# Reading an antibody interface with ribosomal protein uL29, mutation by mutation

The target is large ribosomal subunit protein uL29 from Kosmotoga olearia.

Target sequence: MKATELQKFTDEELKQMLDDLKRKLMDLRFQLEMNKLTNTSQIKFVKRDIARIKTILRGRELGVRR

Starting antibody Fv, numbered sequentially along each chain: VH: QVQLVQSGAEVKKPGASVKVSCKASGYTFTRHYMHWVRQAPGQGLEWMGRIVPDDGKTKYAPRLQDRVTMTRDTSTSTVYMELSSLRSEDTAVYYCARGSEEDIFTIAVWGQGTTVTVSS VL: DVVMTQSPLSLPVTLGQPASISCKSSQSLEILSFMYPLNWFQQRPGQSPRRLIYKVSNRASGVPDRFSGSGSGTDFTLKISRVEAEDVGVYYCMQSLIGPWTFGQGTRLEIK

Computed backbone of the complex, before any changes:
């Protein structure tokens, strides 16, 4: 689960993963609010994966032509 | 009980379009992705794409994205899949399939399928 | 696209004996936290597919406990501990890490 594993995906693949993770995060937050979430550490790790993908995409926009 | 009921079989000529409907019941329509998967005769399964019924956002398989359109009508709890510029290789059974509450990365419930035959 | 390769493609089994189906992905499916995007489906003759296993090893509701899933990385297995006549059909694995979601070619299970 390292940033280097994510680097081999295309921008389109990463954007798709990002959309899916954002929906997963919304569902986890809803479950937490309803006292149905038993493993609350999931929220932290999903947020971290979202942040990693955003950083890779932003870096590609600013500094890497491809 | 969760049910997905699809429209009936279609026979089309090459170049035409087909629109298949999938009526959902027994659950909150807007809370789950709806996928479309097709199966050519004697062949395996091909994921075509999915729609988020809440906001209507879609993702399509790249090899179909210029010919497929998925829409929904929240007032009737129905999703639609339209495939244009039909070819003989589009002959298949078309399934709608709902995601699950426990995992957005799976398909939990399948419709009965709609046979689309494309013949000249 | 992630290619899912099943083996065997044809699996004749004696009633009451175990069966095992392999599924290999062209890339690791263990990329994102708490995501296990490997699924198994059964399609009986003339029927729609039915979910058997999600998240590698979780049985779907109503699936008998003789079905089990396992694996990690690129290598996954569906096992049937004792094959019954009702188990005849085609079994598909599916990855859901990256779109397009892709299925294996299918494994046809028959009673010999």
């Amino acid at each position: 689960m390292k940033a280097t594993e994510l680097q081999k995906f295309t921008d389109e693949e990463l954007k798709q993963m990002l959309d899916d993770l954002k929906r997963k995060l919304m569902d986890l937050r809803f479950q937490l609010e309803m006292n149905k979430l038993t493993n609350t550490s999931q929220i932290k790790f999903v947020k971290r994966d979202i942040a990693r993908i955003k950083t890779i995409l932003r870096g590609r926009e600013l500094g890497v032509r491809r | 009980q969760v049910q997905l009921v699809q429209s009936g079989a279609e026979v089309k000529k090459p170049g035409a379009s087909v629109k298949v409907s999938c009526k959902a019941s027994g659950y909150t329509f807007t809370r789950h992705y709806m996928h479309w998967v097709r199966q050519a005769p004697g062949q395996g399964l091909e994921w075509m794409g999915r729609i988020v019924p809440d906001d209507g956002k879609t993702k399509y398989a790249p090899r179909l994205q210029d010919r497929v359109t998925m829409t929904r009508d929240t007032s009737t709890s129905t999703v639609y899949m339209e495939l244009s510029s039909l070819r003989s290789e589009d002959t298949a059974v078309y399934y709608c399939a709902r995601g699950s509450e426990e995992d957005i990365f799976t398909i939990a419930v399948w419709g009965q399928g709609t046979t689309v035959t494309v013949s000249s | 696209d992630v290619v899912m390769t099943q083996s065997p493609l044809s699996l004749p089994v004696t009633l009451g004996q175990p069966a095992s189906i392999s599924c290999k992905s062209s890339q690791s499916l263990e990329i994102l936290s708490f995501m296990y995007p490997l699924n198994w489906f059964q399609q009986r003759p003339g029927q729609s597919p039915r979910r058997l296993i999600y998240k590698v090893s979780n049985r779907a509701s109503g699936v008998p406990d003789r079905f089990s899933g396992s694996g990690s990385g690129t290598d996954f297995t569906l096992k049937i501990s004792r094959v019954e006549a009702e188990d005849v059909g085609v079994y598909y694995c599916m990855q859901s890490l990256i779109g397009p979601w892709t299925f294996g070619q299918g494994t046809r299970l028959e009673i010999k």

Every complex described here is a computed model, and every binding outcome is a prediction drawn from such models rather than a measurement.

## 1. VL Pro37Tyr

VL Pro37, in CDR-L1, has no consistent contact with the target. What happens with a tyrosine there?

The variant comes out ahead in the prediction and becomes the template, the design on which further mutations are made. VL Tyr37 lies against target Asp20 and hydrogen-bonds to it, so its reach and hydroxyl probably explain the gain. The binder also shifts: VH Tyr33 moves from target Arg23 to Thr10 and Glu13, and VH Asp103 ends up near the like charge of target Asp20.

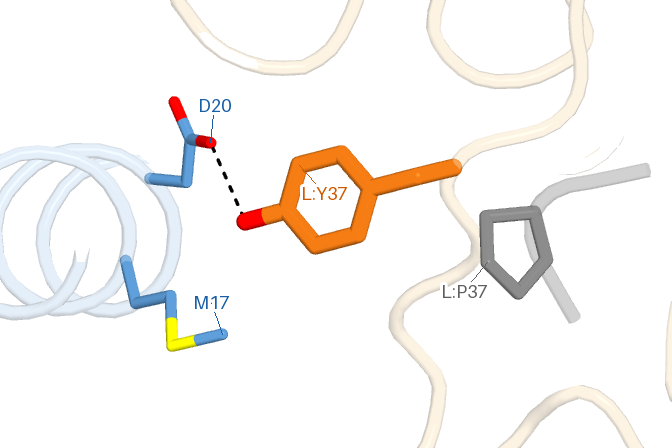
VL Pro37Tyr, with the old side chain gray, the new one orange, and target Met17 and Asp20 blue. These views use one predicted model apiece and draw its polar contacts as dashes; the text follows the consensus of the predictions, so the two can differ.

## 2. VL Leu32Trp/Leu97Ile

VL Leu32 rests on target Met17 and Leu21, and VL Leu97, in CDR-L3, on Phe9 and Met17. How do tryptophan and isoleucine compare?

Predicted affinity is far lower, and the template stays. VL Trp32 additionally reaches target Asp49 and Ile53, but the binder sits differently and VL Ile97 only grazes Met17. The indole may be too large for the original fit, though neither mutation is isolated.

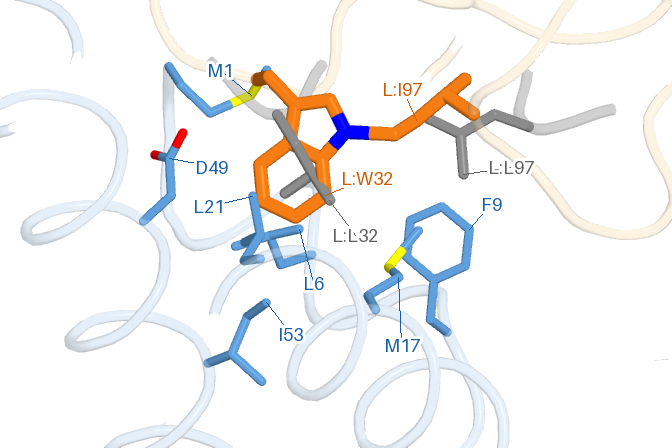
VL Leu32Trp/Leu97Ile among target Phe9, Met17, Leu21, Asp49 and Ile53.

## 3. VH Arg50Thr

In CDR-H2, VH Arg50 forms a salt bridge with target Glu13. What does a short, neutral threonine do here?

It scores below the template and is dropped. VH Thr50 makes no lasting contact, and VH Tyr33 slides from target Thr10 and Glu13 to Glu12. A long, positive side chain seems useful opposite this acidic patch.

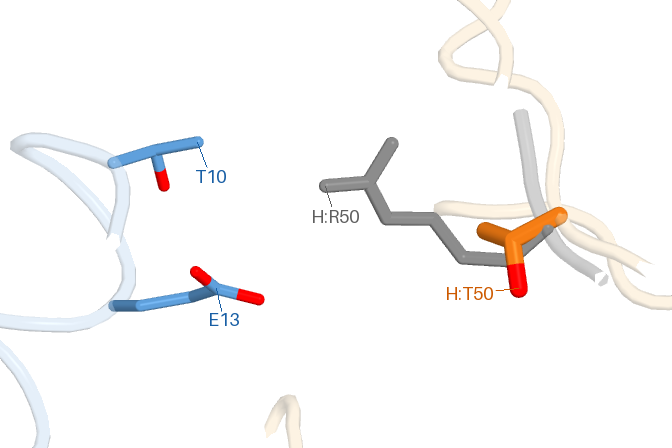
VH Arg50Thr near target Thr10 and Glu13.

## 4. VL Leu32Met/Ser33Lys/Phe34Trp

VL Leu32 touches target Met17 and Leu21, VL Ser33 meets Phe45 and hydrogen-bonds to Asp49, and VL Phe34 covers Gln42 and Phe45. What if all three grow longer?

The variant is predicted to bind much more weakly and is set aside. It cannot be placed reliably on the target, so contacts offer no explanation. Crowding of CDR-L1 is one possibility.

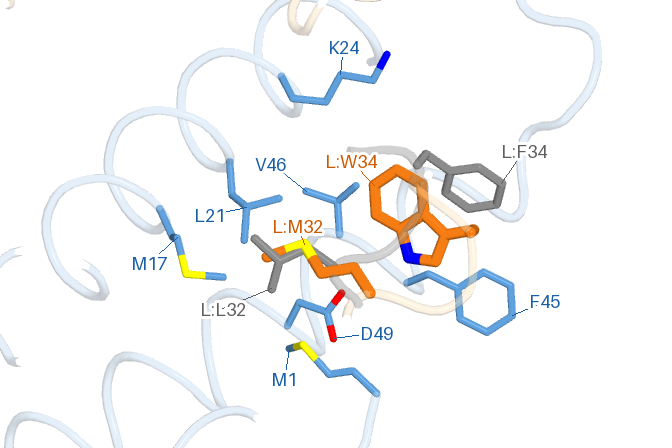
VL Leu32Met/Phe34Trp with target Met17, Leu21, Lys24, Phe45 and Asp49.

## 5. VH Tyr33His/Lys59Tyr and VL Phe34Leu

VH Tyr33 contacts target Thr10 and Glu13, VH Lys59 bonds to Glu13 and the Lys8 backbone, and VL Phe34 lies over Gln42 and Phe45. How does replacing them together turn out?

The prediction is about level, so the template is kept. VH His33 hydrogen-bonds to target Glu12, VH Tyr59 brushes Thr10, and VL Leu34 meets Lys24 and Gln42. The new contacts may offset those lost.

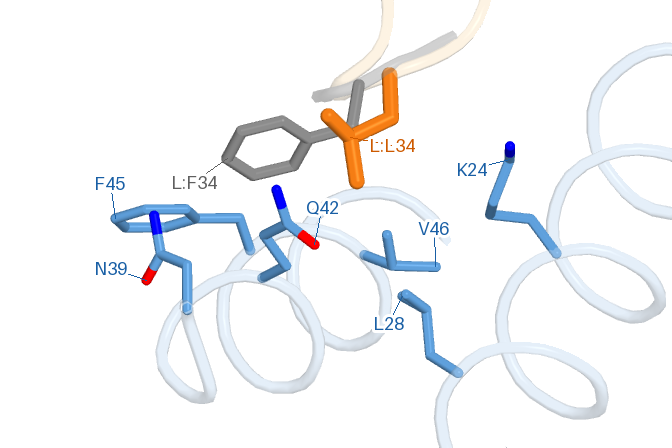
VL Phe34Leu beside target Lys24, Gln42 and Phe45.

## 6. VL Glu30Asp

VL Glu30 only skims target Met1. What follows from shortening it by one carbon while keeping its charge?

The result is inferior by the score and is not retained. VL Asp30 has no stable target contact, and the binder adopts another orientation. So faint a lost contact hardly explains this; an effect on loop shape is possible.

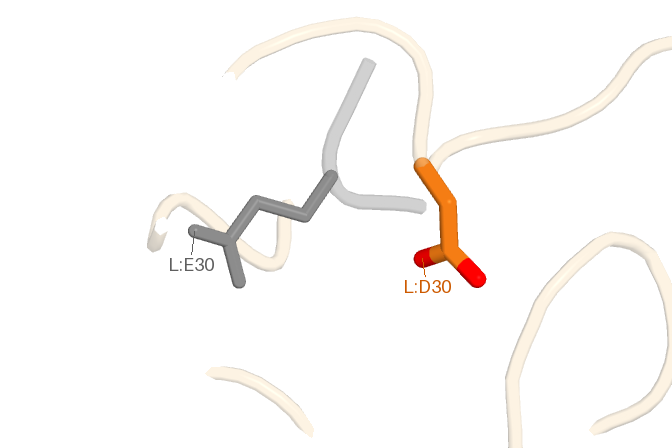
VL Glu30Asp, with no target residue near enough to be drawn.

## 7. VH Asp103Ser and VL Phe34Gly/Ile98Phe

VH Asp103, in CDR-H3, sits near target Asp20, VL Phe34 contacts Gln42 and Phe45, and VL Ile98 has no regular partner. Where does this combination land?

It scores slightly above the template and replaces it. VH Ser103 lightly touches target Gln16, the VL Gly34 backbone hydrogen-bonds to Lys24, and VL Phe98 grazes Glu5. VL Leu32 also gains target Asp49 and Ile53. Relief of charge repulsion and a better-seated CDR-L1 are both plausible reasons, and the trial cannot separate them.

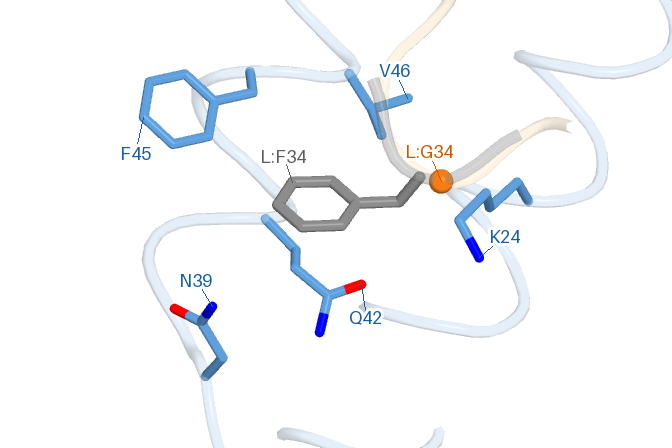
VL Phe34Gly with target Lys24, Gln42 and Phe45.

## 8. VH Ile104Asn and VL Tyr37Ala

VH Ile104 lies along target Glu12, Glu13 and Gln16, while VL Tyr37 touches Met17 and hydrogen-bonds to Asp20. What if the first becomes polar and the second small?

The pair falls far behind in the prediction and is discarded. No trustworthy arrangement of the complex emerges. Alanine cannot supply the hydrogen bond gained in trial 1, which is a likely cost, but the asparagine may contribute too.

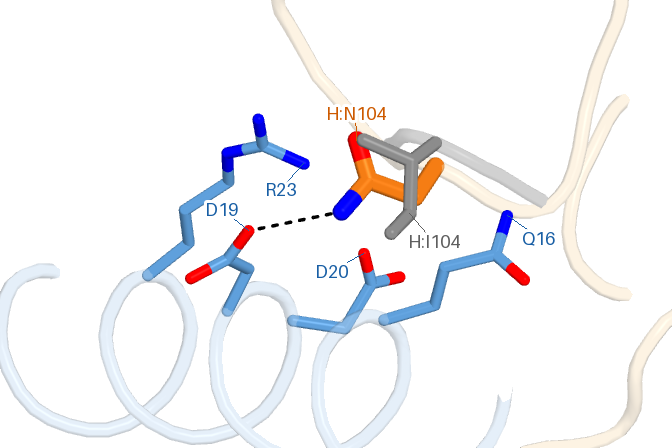
VH Ile104Asn near target Gln16, Asp19, Asp20 and Arg23, with the old binder overlaid on the new pose.

## 9. VH Lys59Tyr/Ile104Arg

VH Lys59 pairs with target Glu13, and VH Ile104 spans Glu12, Glu13 and Gln16. What comes of moving the positive charge from CDR-H2 to CDR-H3?

Predicted affinity is lower, leaving the template unchanged. VH Tyr59 loses steady contact, and VH Arg104 leans on target Glu12 without a salt bridge, although VH Arg50 picks up Glu13. Placing a positive charge near acids apparently does not suffice to repay the lost contacts.

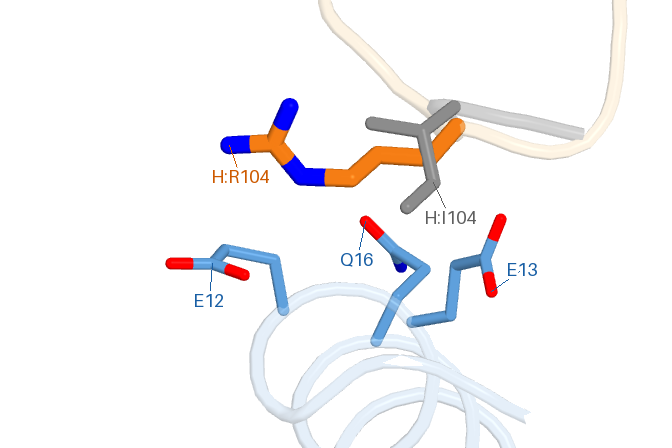
VH Ile104Arg opposite target Glu12, Glu13 and Gln16.

## 10. VH Ser103Asp and VL Ser33Ala

VH Ser103 just reaches target Gln16, and VL Ser33 touches Phe45 while its backbone bonds to Asp49. How does the design fare with the aspartate restored and the VL hydroxyl removed?

It scores far below the template, which stands. The binder docks differently, with VH Asp103 grazing target Lys24 and VL Ala33 making only faint contacts, without the Asp49 bond. The returning charge may disfavor the earlier placement near target Asp20, but either mutation could be involved.

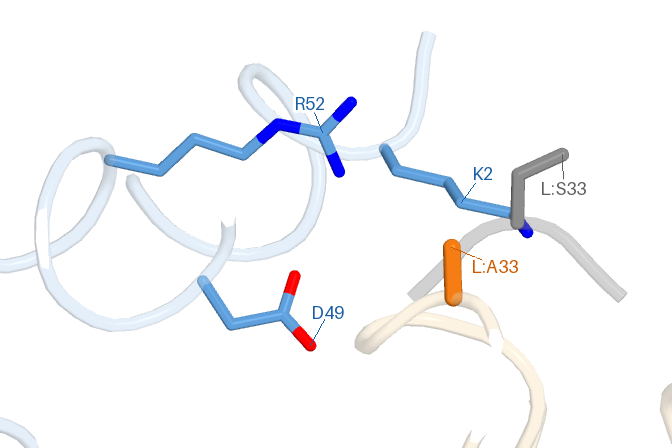
VL Ser33Ala near target Lys2, Asp49 and Arg52, with the old binder overlaid on the new pose.

## 11. VL Ser33Ala/Trp101Tyr

VL Ser33 contacts target Phe45 and Asp49, whereas VL Trp101 has no persistent target contact. What does the same alanine do in this company?

Predicted binding is essentially unchanged, and the template remains. VL Ala33 keeps the backbone bond to target Asp49 and nestles against Phe45 and Val46, while VL Tyr101 stays unengaged. The serine hydroxyl looks dispensable, which points to the aspartate, or the pairing, as the trouble in trial 10.

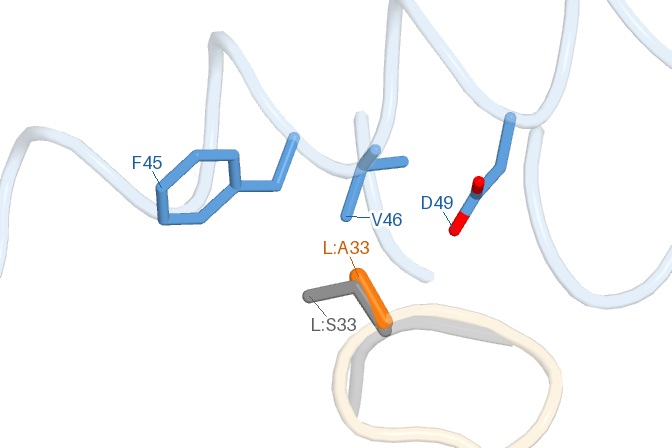
VL Ser33Ala beside target Phe45, Val46 and Asp49.

## 12. VL Ile31Phe

VL Ile31 sits among target Met1, Glu5, Leu6 and Phe9. How is an aromatic ring received there?

The two designs score about alike, so isoleucine stays. VL Phe31 keeps the first three contacts and loses target Phe9, while VH Arg50 takes over the Glu13 salt bridge from VH Lys59. The target's N-terminal region seems to accommodate either hydrophobic shape.

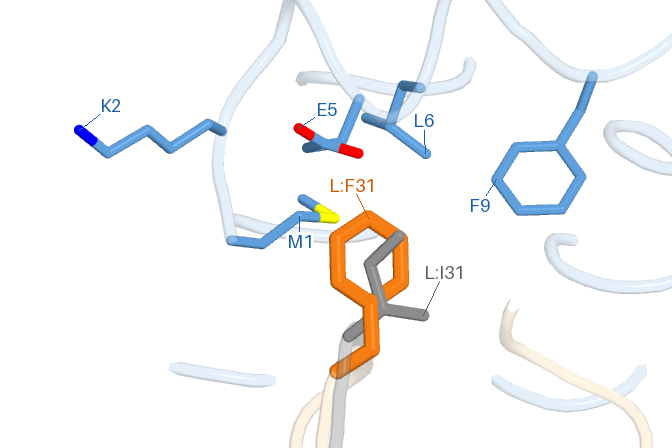
VL Ile31Phe among target Met1, Glu5, Leu6 and Phe9.

## 13. VL Leu32Tyr

VL Leu32 fits between helical stretches of the target, touching Met17, Leu21, Asp49 and Ile53. What does tyrosine alone do?

This variant is far inferior by the score and is dropped. VL Tyr32 trades target Met17 for Leu6, VL Ser33 loses Phe45, and VL Leu97 loses Phe9. A rigid, polar-tipped ring probably fits this largely hydrophobic site poorly and displaces its neighbors, consistent with the tryptophan in trial 2.

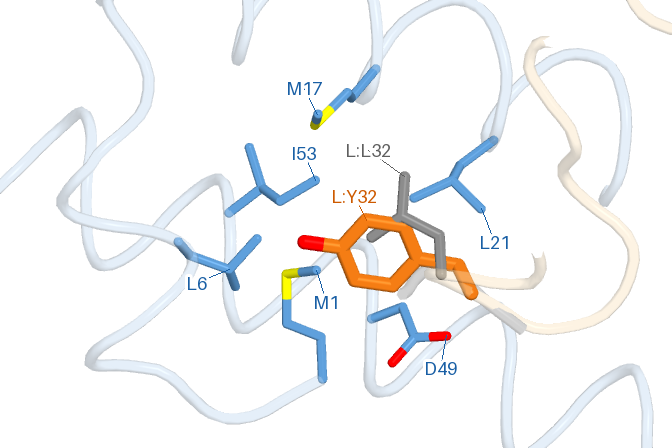
VL Leu32Tyr among target Leu6, Met17, Leu21, Asp49 and Ile53.

## 14. VH Ser103Asn/Ile104Lys and VL Lys55Asn

VH Ser103 brushes target Gln16, VH Ile104 covers Glu12, Glu13 and Gln16, and VL Lys55, in CDR-L2, forms a salt bridge with Asp20. What is the net effect of changing all three?

Binding is predicted to be weaker, and none is kept. VH Asn103 still only skims target Gln16, while VH Lys104 contacts Glu12 and bonds to Gln16 through its backbone. VL Asn55 scarcely reaches target Asp20; that lost salt bridge is a reasonable suspect, though it is not tested alone.

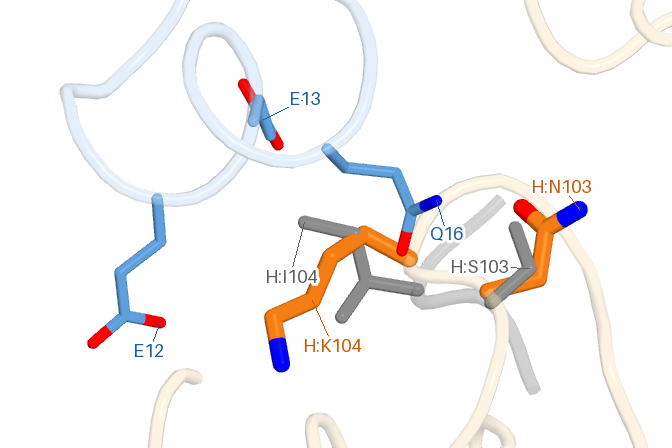
VH Ser103Asn/Ile104Lys near target Glu12, Glu13 and Gln16.

## 15. VL Met35Leu/Leu97Ile

VL Met35 lies against target Asp20 and Lys24, and VL Leu97 against Phe9. What do two conservative hydrophobic swaps produce?

The variant is predicted to bind more tightly and becomes the template. VL Leu35 contacts target Asp20 and Leu21, and VL Ile97 reaches both Phe9 and Met17. VH Tyr33 and VH Arg50 also gain bonds to target Glu13. Better coverage of the hydrophobic face likely helps, though the credit cannot be divided. VL Ile97 also appears in trial 2, making tryptophan the likelier cause of that loss.

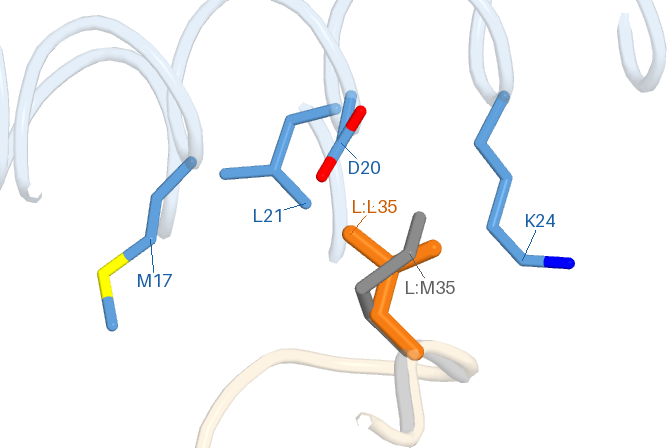
VL Met35Leu with target Met17, Asp20, Leu21 and Lys24.

## 16. VH Ser103Asp and VL Ile97Leu

VH Ser103 grazes target Gln16, and VL Ile97 touches Phe9 and Met17. What if both return to their starting identities?

The reversion comes out behind in the prediction, so the template holds. VH Asp103 again approaches target Asp20, VL Leu97 exchanges Met17 for Met1, and VH bonds to Glu13 and Lys8 disappear. Charge repulsion and altered packing may both outweigh new backbone bonds between CDR-L1 and target Met1.

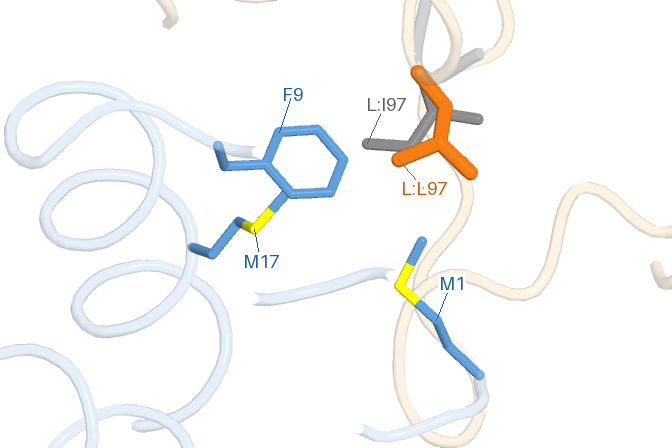
VL Ile97Leu near target Met1, Phe9 and Met17.

## 17. VL Glu30Gly

In this template, VL Glu30 has no sustained target contact. What happens when its side chain is removed?

Predicted affinity is lower, and glutamate is retained. VL Gly30 hardly meets target Met1, while VL Leu32 loses Ile53 and the VH bonds to Glu13 lapse. Direct contacts do not explain the result. Together with trial 6, it suggests that glutamate supports the loop's conformation.

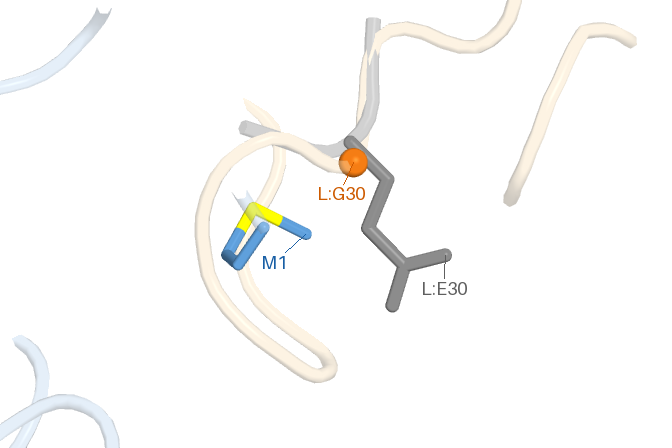
VL Glu30Gly beside target Met1.

## 18. VH Glu102Gln/Ile104Tyr and VL Ser33Tyr

VH Glu102 skims target Gln16, VH Ile104 rests on Glu12 and Glu13, and VL Ser33 contacts Phe45, Val46 and Asp49. How do an amide and two tyrosines compare?

They roughly tie with the template by the score and are not adopted. VH Gln102 and VH Tyr104 keep their predecessors' contacts. VL Tyr33 retains the backbone bond to target Asp49, reaches Lys24 and hydrogen-bonds to Gln42. Losses elsewhere, including the VH Arg50 salt bridge, may cancel these gains.

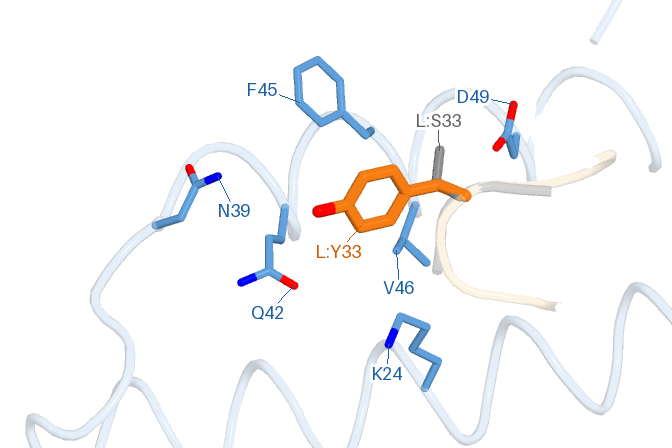
VL Ser33Tyr among target Lys24, Gln42, Phe45, Val46 and Asp49.

## The resulting design and what the target favors

The best design is the template from trial 15, which scores far above the start and has a confidently modeled interface. It carries VH Asp103Ser and VL Phe34Gly/Met35Leu/Pro37Tyr/Leu97Ile/Ile98Phe.

Final sequence: VH: QVQLVQSGAEVKKPGASVKVSCKASGYTFTRHYMHWVRQAPGQGLEWMGRIVPDDGKTKYAPRLQDRVTMTRDTSTSTVYMELSSLRSEDTAVYYCARGSEESIFTIAVWGQGTTVTVSS VL: DVVMTQSPLSLPVTLGQPASISCKSSQSLEILSGLYYLNWFQQRPGQSPRRLIYKVSNRASGVPDRFSGSGSGTDFTLKISRVEAEDVGVYYCMQSIFGPWTFGQGTRLEIK

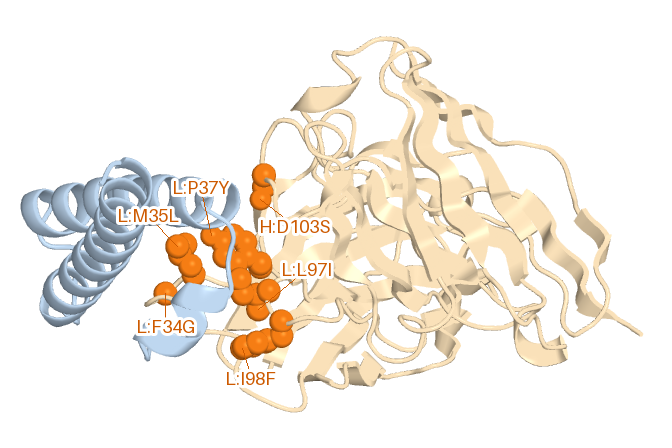
The whole final complex, with the target pale blue, the binder pale orange and side chains that differ from the start as orange spheres.

The predictions favor well-fitted hydrophobic side chains over target Phe9, Met17, Leu21 and Ile53. Branched aliphatic residues do much of this work, namely VL Leu32, VL Leu35 and VL Ile97, alongside VH Phe105 and either isoleucine or phenylalanine at VL 31.

Around that core, they favor hydrogen-bond donors and positive charges that actually reach the target's acids: VL Tyr37 and VL Lys55 for Asp20, and VH Arg50, supported by VH Tyr33, for Glu13. Target Asp49 is held by the backbone of VL 33, where serine, alanine and tyrosine all occur in comparably scoring designs. VL 34 needs no large side chain, and neutral serine appears to suit VH 103.

The predictions argue against an aromatic ring at VL 32, against shortening VH Arg50, and against trimming VL Glu30 despite its lack of steady contacts. Less certainly, because these mutations come in combinations, they also disfavor aspartate at VH 103, the loss of either VL partner of target Asp20, and asparagine, arginine or lysine in place of VH Ile104.